# Tuning a minibinder against a plant E2 enzyme

The target is an E2 ubiquitin-conjugating enzyme from a flowering plant, and the starting design is a 68-residue minibinder.

Target sequence: MTSSSAPSRKALSKIASNRLQKELVEWQVNPPAGFKHKVTDNLQRWIIEVNGAPGTLYANETFELQVDFPEHYPMEAPQVIFLPPAPLHPHIYSNGHICLDILYDSWSPAMTVSSVCISILSMLSSSTVKVCF

Starting design: MSSEYERRKRELRRRIKEFRRRFRRRRRRGGDRVMEIYFSILLSMLEDDDPDLDLIERFLDILEREVQ

Predicted complex (target, then binder):
């Protein structure tokens, strides 16, 4: 007898759920400057409004990040992309994917969504050009 | 060991449940799913092995203010 079932979408592990709940509460109590979590009843996907920092190429612009949590967060990095329209930046693909090492090889379970967001805004703020990757 | 810690935990649990009761009474319809999620999170956090009572209380204070 072979298994023929379609793969089930995996819910968050208990560890991932507990970690995400704690981060959600920390965000409400101490939101990072320049960001707004648009909370919905789907806790496995965060939509975060990002305000371009003053004095940068992105001043007065607002973007949205979509964060998807894997089953074994925080042992695995979250998937983070910009929703359209994505900022024009040398390390951001036109489809919103972000070339930033902490989202891949340099991910650490000690990192949080807040620290990732701050790193992304830092990456945006350091650019001297508005061209896509 | 701290009996004050356990008393504070019990008081926070009572506050959360009373706030939830008041919220549900006023809202009558179950249309605020996010608030119900927040109640669930607050109660779950209190039952962790070493709950952060300061964080829980600050979150509860924010929620009570927003519902006013």
């Amino acid at each position: 007898m072979t298994s023929s079932s379609a793969p089930s979408r995996k819910a968050l592990s208990k560890i991932a759920s507990n970690r995400l709940q704690k981060e959600l509460v920390e965000w409400q109590v101490n939101p990072p400057a320049g960001f707004k979590h648009k909370v919905t009843d789907n806790l496995q996907r965060w939509i975060i409004e990002v305000n371009g920092a003053p004095g940068t190429l992105y001043a007065n612009e607002t973007f949205e990040l979509q964060v998807d949590f894997p089953e074994h967060y925080p042992m695995e990095a979250p998937q983070v992309i910009f929703l359209p329209p994505a900022p024009l930046h040398p390390h951001i693909y036109s489809n919103g994917h972000i070339c930033l090492d902490i989202l891949y090889d340099s991910w650490s379970p000690a990192m949080t969504v807040s620290s990732v967001c701050i790193s992304i805004l830092s990456m945006l703020s350091s650019s001297t050009v508005k061209v896509c990757f | 060991m701290s009996s004050e810690y356990e008393r504070r935990k019990r008081e926070l649990r009572r506050r959360i449940k009373e706030f939830r009761r008041r919220f549900r009474r006023r809202r009558r319809r179950g249309g605020d799913r996010v608030m119900e999620i927040y109640f669930s999170i607050l109660l779950s956090m209190l039952e962790d092995d070493d709950p952060d009572l300061d964080l829980i209380e600050r979150f509860l204070d924010i929620l009570e203010r927003e519902v006013q």

The binder rests on the target with two helices. Its helix 2 sets Arg33, Val34 and Ile37 against the target stretch from Val39 to Leu43, while Tyr38, Ile41 and Met45 reach a target helix at Leu24, Gln21 and Val25. From binder helix 3, Leu55, Arg58, Phe59 and Ile62 cover that target helix between Val25 and Val29.

All structures and binding outcomes here are computed, and would take experiments to confirm. Each variant is built from and compared with the parent, the best design so far.

## 1. p.Val34Thr and p.Leu55Met

In predicted binding, p.Val34Thr with p.Leu55Met leaves the parent far ahead. Binder Val34 normally touches target Val39 and Thr40, and binder Leu55 lies against target Val25, Glu26 and Val29. The variant has no reliable pose, and the effects of its two swaps cannot be separated.

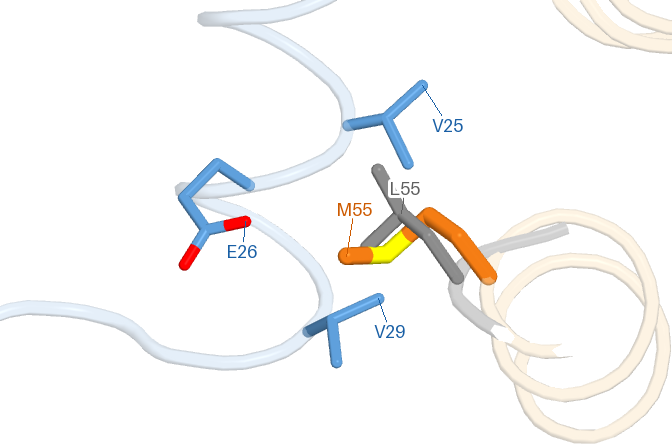
The p.Leu55Met swap near target Val25, Glu26 and Val29, with the old side chain gray, the new one orange and target residues blue. The close-ups each come from a single predicted structure, whose polar contacts are dashed; some don't hold up in repeat predictions, and the text doesn't count them.

## 2. p.Leu42Met and p.Ile62Leu

If p.Leu42Met and p.Ile62Leu are made, binding is expected to be better. Binder position 62 trades target Val29 for Gln28, and binder Phe59 picks up Val29. Binder position 42 has no lasting contact before or after. Leucine's different branching may help helix 3 settle, though either swap could be responsible. Both carry forward.

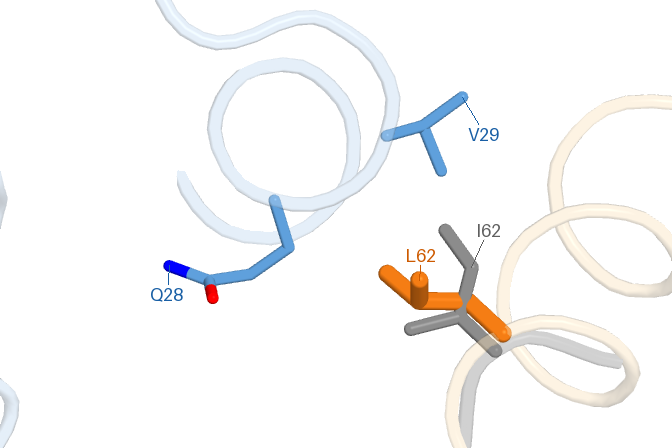
The p.Ile62Leu swap beside target Gln28 and Val29.

## 3. p.Tyr38Thr

The p.Tyr38Thr variant is predicted to associate less readily than the parent. Binder Tyr38 leans on Val39 in a target loop, which threonine only grazes, probably because it is too short. Tyrosine stays.

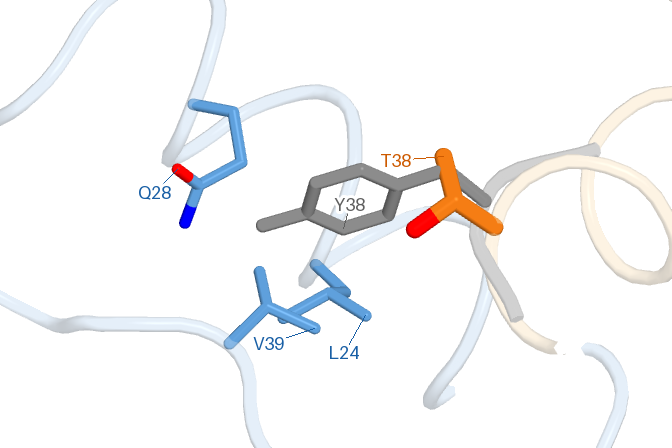
The p.Tyr38Thr swap with target Leu24, Gln28 and Val39.

## 4. p.Ile41Phe and p.Asp48Glu

Grafting p.Ile41Phe and p.Asp48Glu onto the parent greatly loosens its modelled grip. Binder Phe41 keeps isoleucine's contact with target Gln21 and adds Leu24 and Leu43. Glu48, in a binder loop, forms a new salt bridge to target Lys22, and binder Ser44 gains a hydrogen bond to Gln21. These added contacts do not explain the loss, and both swaps are dropped.

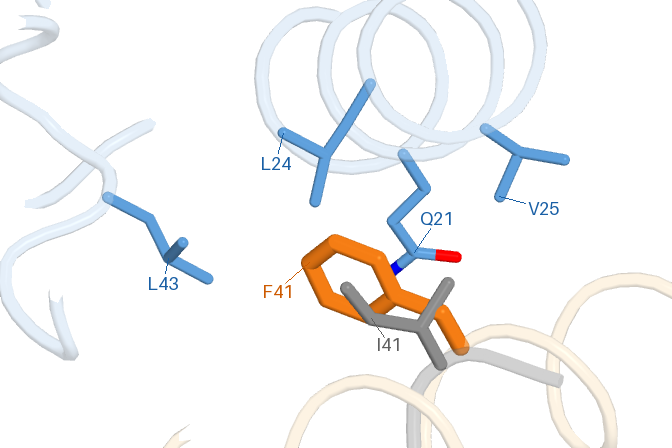
The p.Ile41Phe swap among target Gln21, Leu24, Val25 and Leu43.

## 5. p.Phe59Ile

Introduced into this binder, p.Phe59Ile is a major setback for predicted binding. The ring of binder Phe59 spans target Val25, Gln28 and Val29, whereas the isoleucine variant cannot be placed with confidence. A smaller, branched side chain probably cannot cover that patch, so phenylalanine remains.

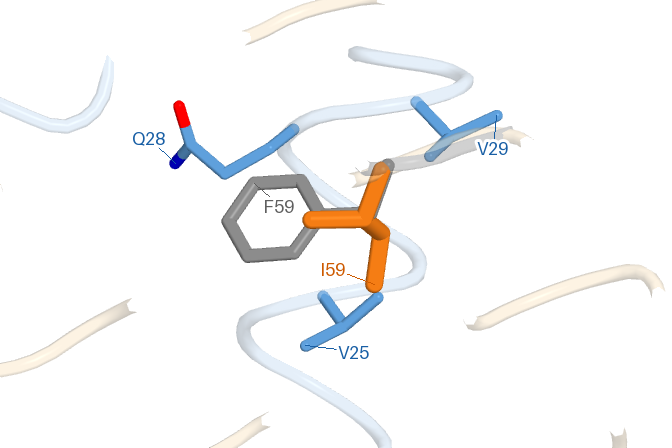
The p.Phe59Ile variant laid onto the parent's pose, by target Val25, Gln28 and Val29.

## 6. p.Val34Leu

Between p.Val34Leu and the parent, computed binding is about a tie. Binder Leu34 keeps target Val39 but loses Thr40, and binder Tyr38 slips off Val39. The larger side chain seems tolerated without adding anything, and the parent stands.

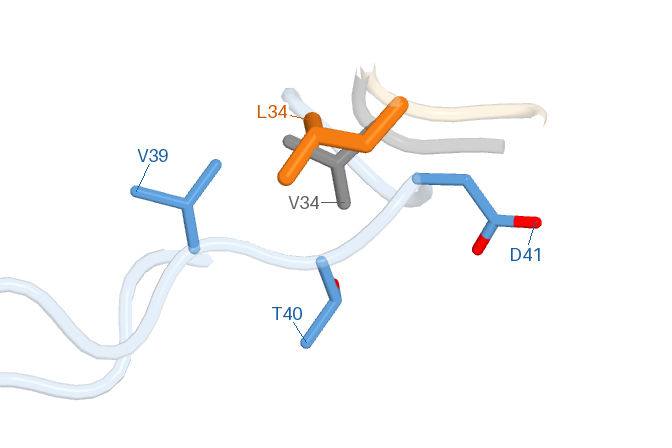
The p.Val34Leu swap next to target Val39, Thr40 and Asp41.

## 7. p.Tyr38Trp

With p.Tyr38Trp, binding is expected to be poorer. Tyrosine touches only target Val39, while tryptophan also reaches Leu24 and Gln28, and binder Ser44 gains a hydrogen bond to target Gln21. Nothing in those contacts accounts for the decline. The swap is discarded.

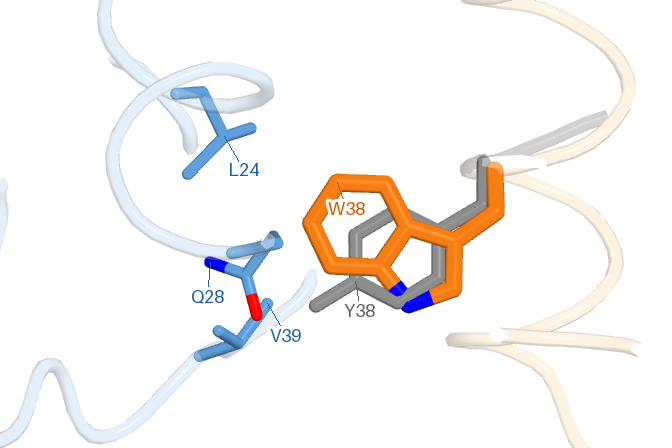
The p.Tyr38Trp swap with target Leu24, Gln28 and Val39.

## 8. p.Leu55Phe and p.Phe59Tyr

Carrying p.Leu55Phe and p.Phe59Tyr, the binder is predicted to associate far less readily. Both original residues press on target Val25 and Val29, and no dependable pose emerges without them. Extra bulk or a new hydroxyl may suit this nonpolar patch badly. Neither swap is kept.

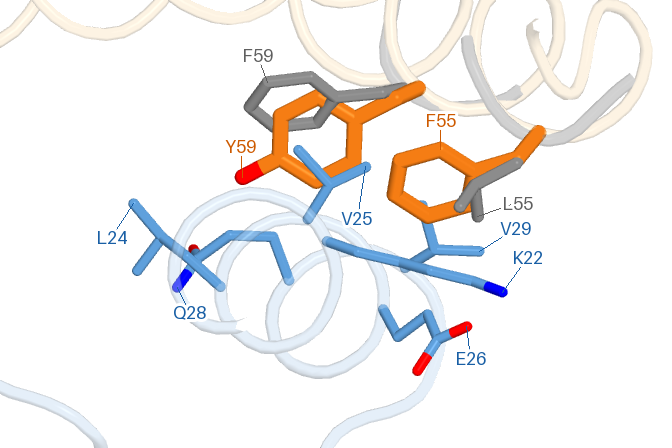
The p.Leu55Phe and p.Phe59Tyr variant laid onto the parent's pose, near target Val25, Glu26, Gln28 and Val29.

## 9. p.Arg33Phe and p.Ser44Tyr

Adding p.Arg33Phe and p.Ser44Tyr sharply weakens the computed grip. Binder position 33 loses its salt bridge to target Asp41, which phenylalanine merely brushes. Binder Tyr44 rests on target Gln21, which serine hardly reached, and hydrogen-bonds to Lys14 and Asn18.

Elsewhere, binder Val34 loses target Thr40, and binder Leu55 trades target Val29 for Lys22. The losses may outweigh the new bonds, but neither swap can be singled out. The parent stays.

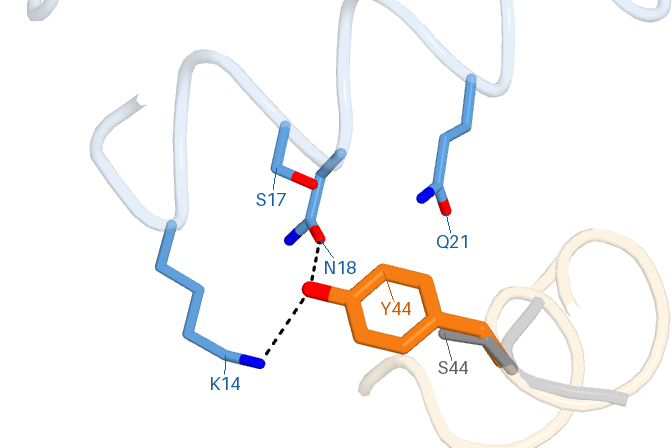
The p.Ser44Tyr swap beside target Lys14, Ser17, Asn18 and Gln21.

## 10. p.Leu55Phe and p.Leu62Ile

Together, p.Leu55Phe and p.Leu62Ile are a large setback for modelled binding. In the parent, Leu55 meets target Val25, Glu26 and Val29, and Leu62 meets target Gln28. The variant finds no convincing pose and is dropped. Since the starting design docks with Ile62, suspicion falls mainly on the bulky Phe55.

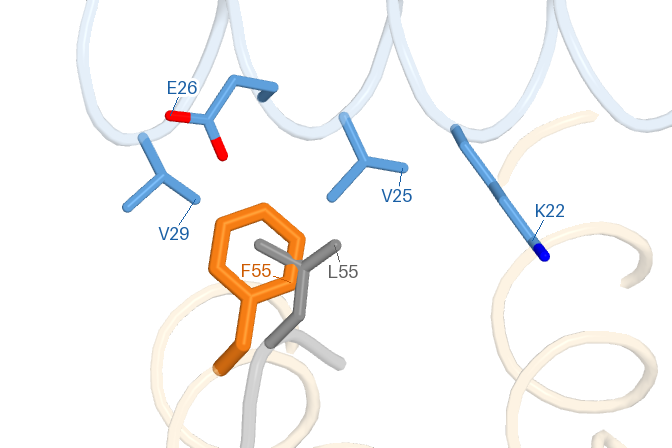
The p.Leu55Phe swap near target Lys22, Val25, Glu26 and Val29.

## 11. p.Tyr38Lys and p.Ser44Asn

Set against the parent, p.Tyr38Lys with p.Ser44Asn has the advantage in predicted binding. Binder Lys38 still touches target Val39, plausibly through its long carbon stem. Binder Asn44 turns serine's glancing contact with target Gln21 into a hydrogen bond, a natural pairing of two amides. Binder Ile41 also gains target Leu24. The credit cannot be divided, and both swaps carry forward.

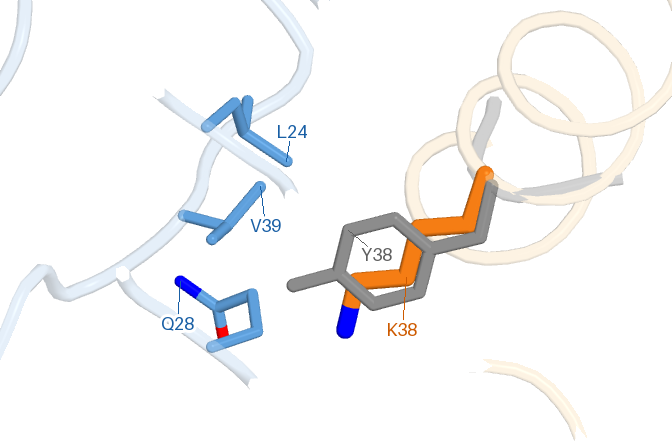
The p.Tyr38Lys swap with target Leu24, Gln28 and Val39.

## 12. p.Ile37Met

If p.Ile37Met is made, binding is expected to improve. Binder Met37 keeps target Asp41 but gives up Leu43, and binder Lys38 loses target Val39. Flexible methionine may fit more comfortably, though the contacts alone do not explain the gain. This variant becomes the parent.

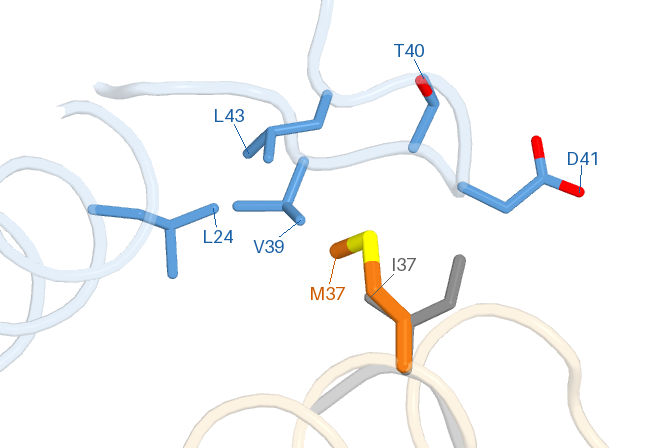
The p.Ile37Met swap among target Leu24, Val39, Thr40, Asp41 and Leu43.

## 13. p.Leu55Glu

The p.Leu55Glu variant is computed to associate far less readily than the parent. The binder adopts a different pose, with Glu55 hydrogen-bonding to target Ser94. In leucine's old place, a negative charge would face target Val25, Val29 and the acidic Glu26, probably a poor match. Leucine stays.

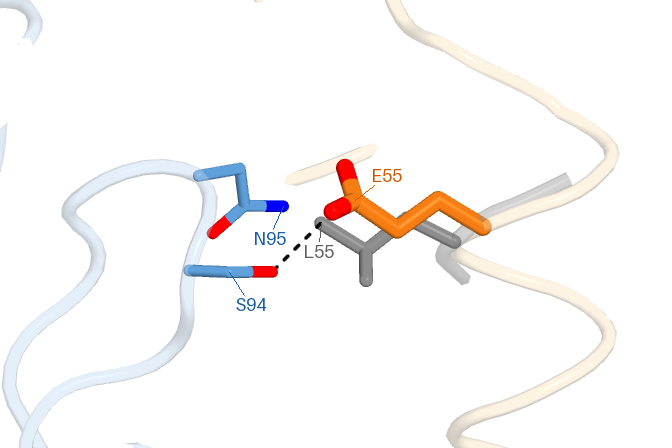
The p.Leu55Glu swap near target Ser94 and Asn95, with the parent laid onto the new pose.

## 14. p.Phe59Lys

Grafting p.Phe59Lys onto the parent greatly loosens its predicted grip. The pose changes: binder position 59 leaves target Val25, Gln28 and Val29 to lie against Tyr93 and hydrogen-bond to the backbone of Phe133. A charged chain seems a poor substitute for a ring over two valines, and the swap is dropped.

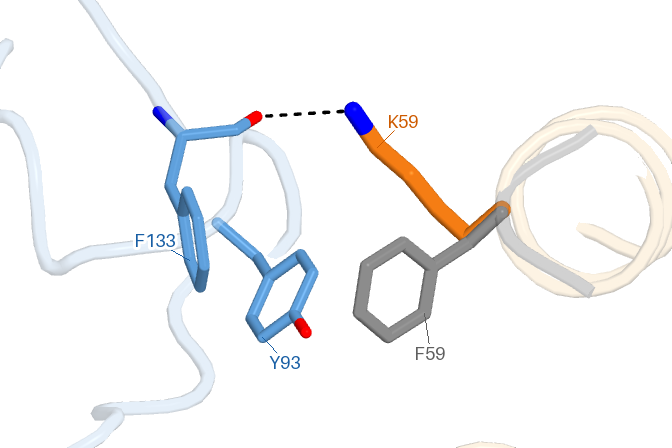
The p.Phe59Lys swap near target Tyr93 and Phe133, with the parent laid onto the new pose.

## 15. p.Phe59Thr

In this binder, p.Phe59Thr is a severe setback for computed binding. The binder again docks differently, with Thr59 against target Tyr93. Small, polar threonine presumably cannot replace the ring's broad contact with the target helix. The parent is retained.

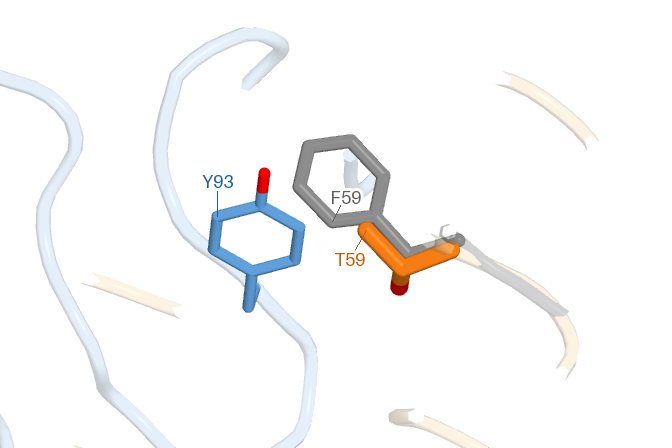
The p.Phe59Thr swap near target Tyr93, with the parent laid onto the new pose.

## 16. p.Arg33His

For predicted binding, p.Arg33His and the parent come out roughly level. Binder His33 still touches target Asp41 but forms no salt bridge, while binder Val34 gains a contact with Asp41. This suggests the charge pair is dispensable, though the parent keeps its place.

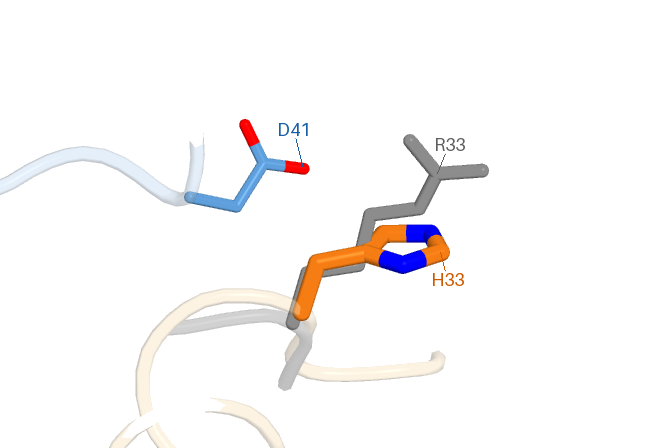
The p.Arg33His swap beside target Asp41.

## The best design

Variant 12 is the best overall, combining p.Ile37Met, p.Tyr38Lys, p.Leu42Met, p.Ser44Asn and p.Ile62Leu. It is predicted to bind far better than the start, with a confidently modelled interface.

Final sequence: MSSEYERRKRELRRRIKEFRRRFRRRRRRGGDRVMEMKFSIMLNMLEDDDPDLDLIERFLDLLEREVQ

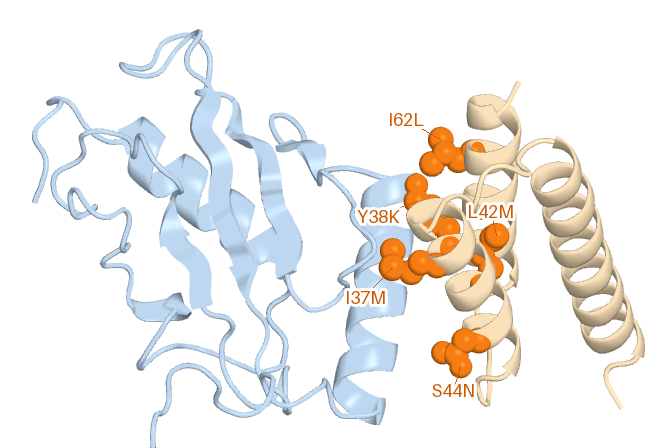
The final complex, with the target pale blue, the binder pale orange and side chains that differ from the start as orange spheres.

## What this target wants

Above all, the predictions favor nonpolar cover for target Val25 and Val29. Binder Leu55 and Phe59 provide it, flanked by Met45 and Arg58. Every variant that changes position 55 or 59 fares far worse, though some carry a second swap.

Along binder helix 2, they favor Ile41 against target Gln21 and Leu24, and a compact amide, Asn44, which in the final design hydrogen-bonds to target Asn18 and Gln21. Asn44 is supported only together with Lys38, just as Leu62 is only with Met42. At the target loop, binder Val34 meets Thr40, while flexible Met37 and Arg33 meet Asp41. There is some latitude here, with histidine at binder position 33 or leucine at 34 doing about as well.

The predictions argue against a negative charge at binder position 55, and probably an aromatic ring there too. They also disfavor small or charged replacements at 59, and threonine or tryptophan at 38. Extra contacts alone are a poor guide: variants with larger aromatic residues at 38, 41 or 44 touch more of the target at those positions, yet are expected to bind less well.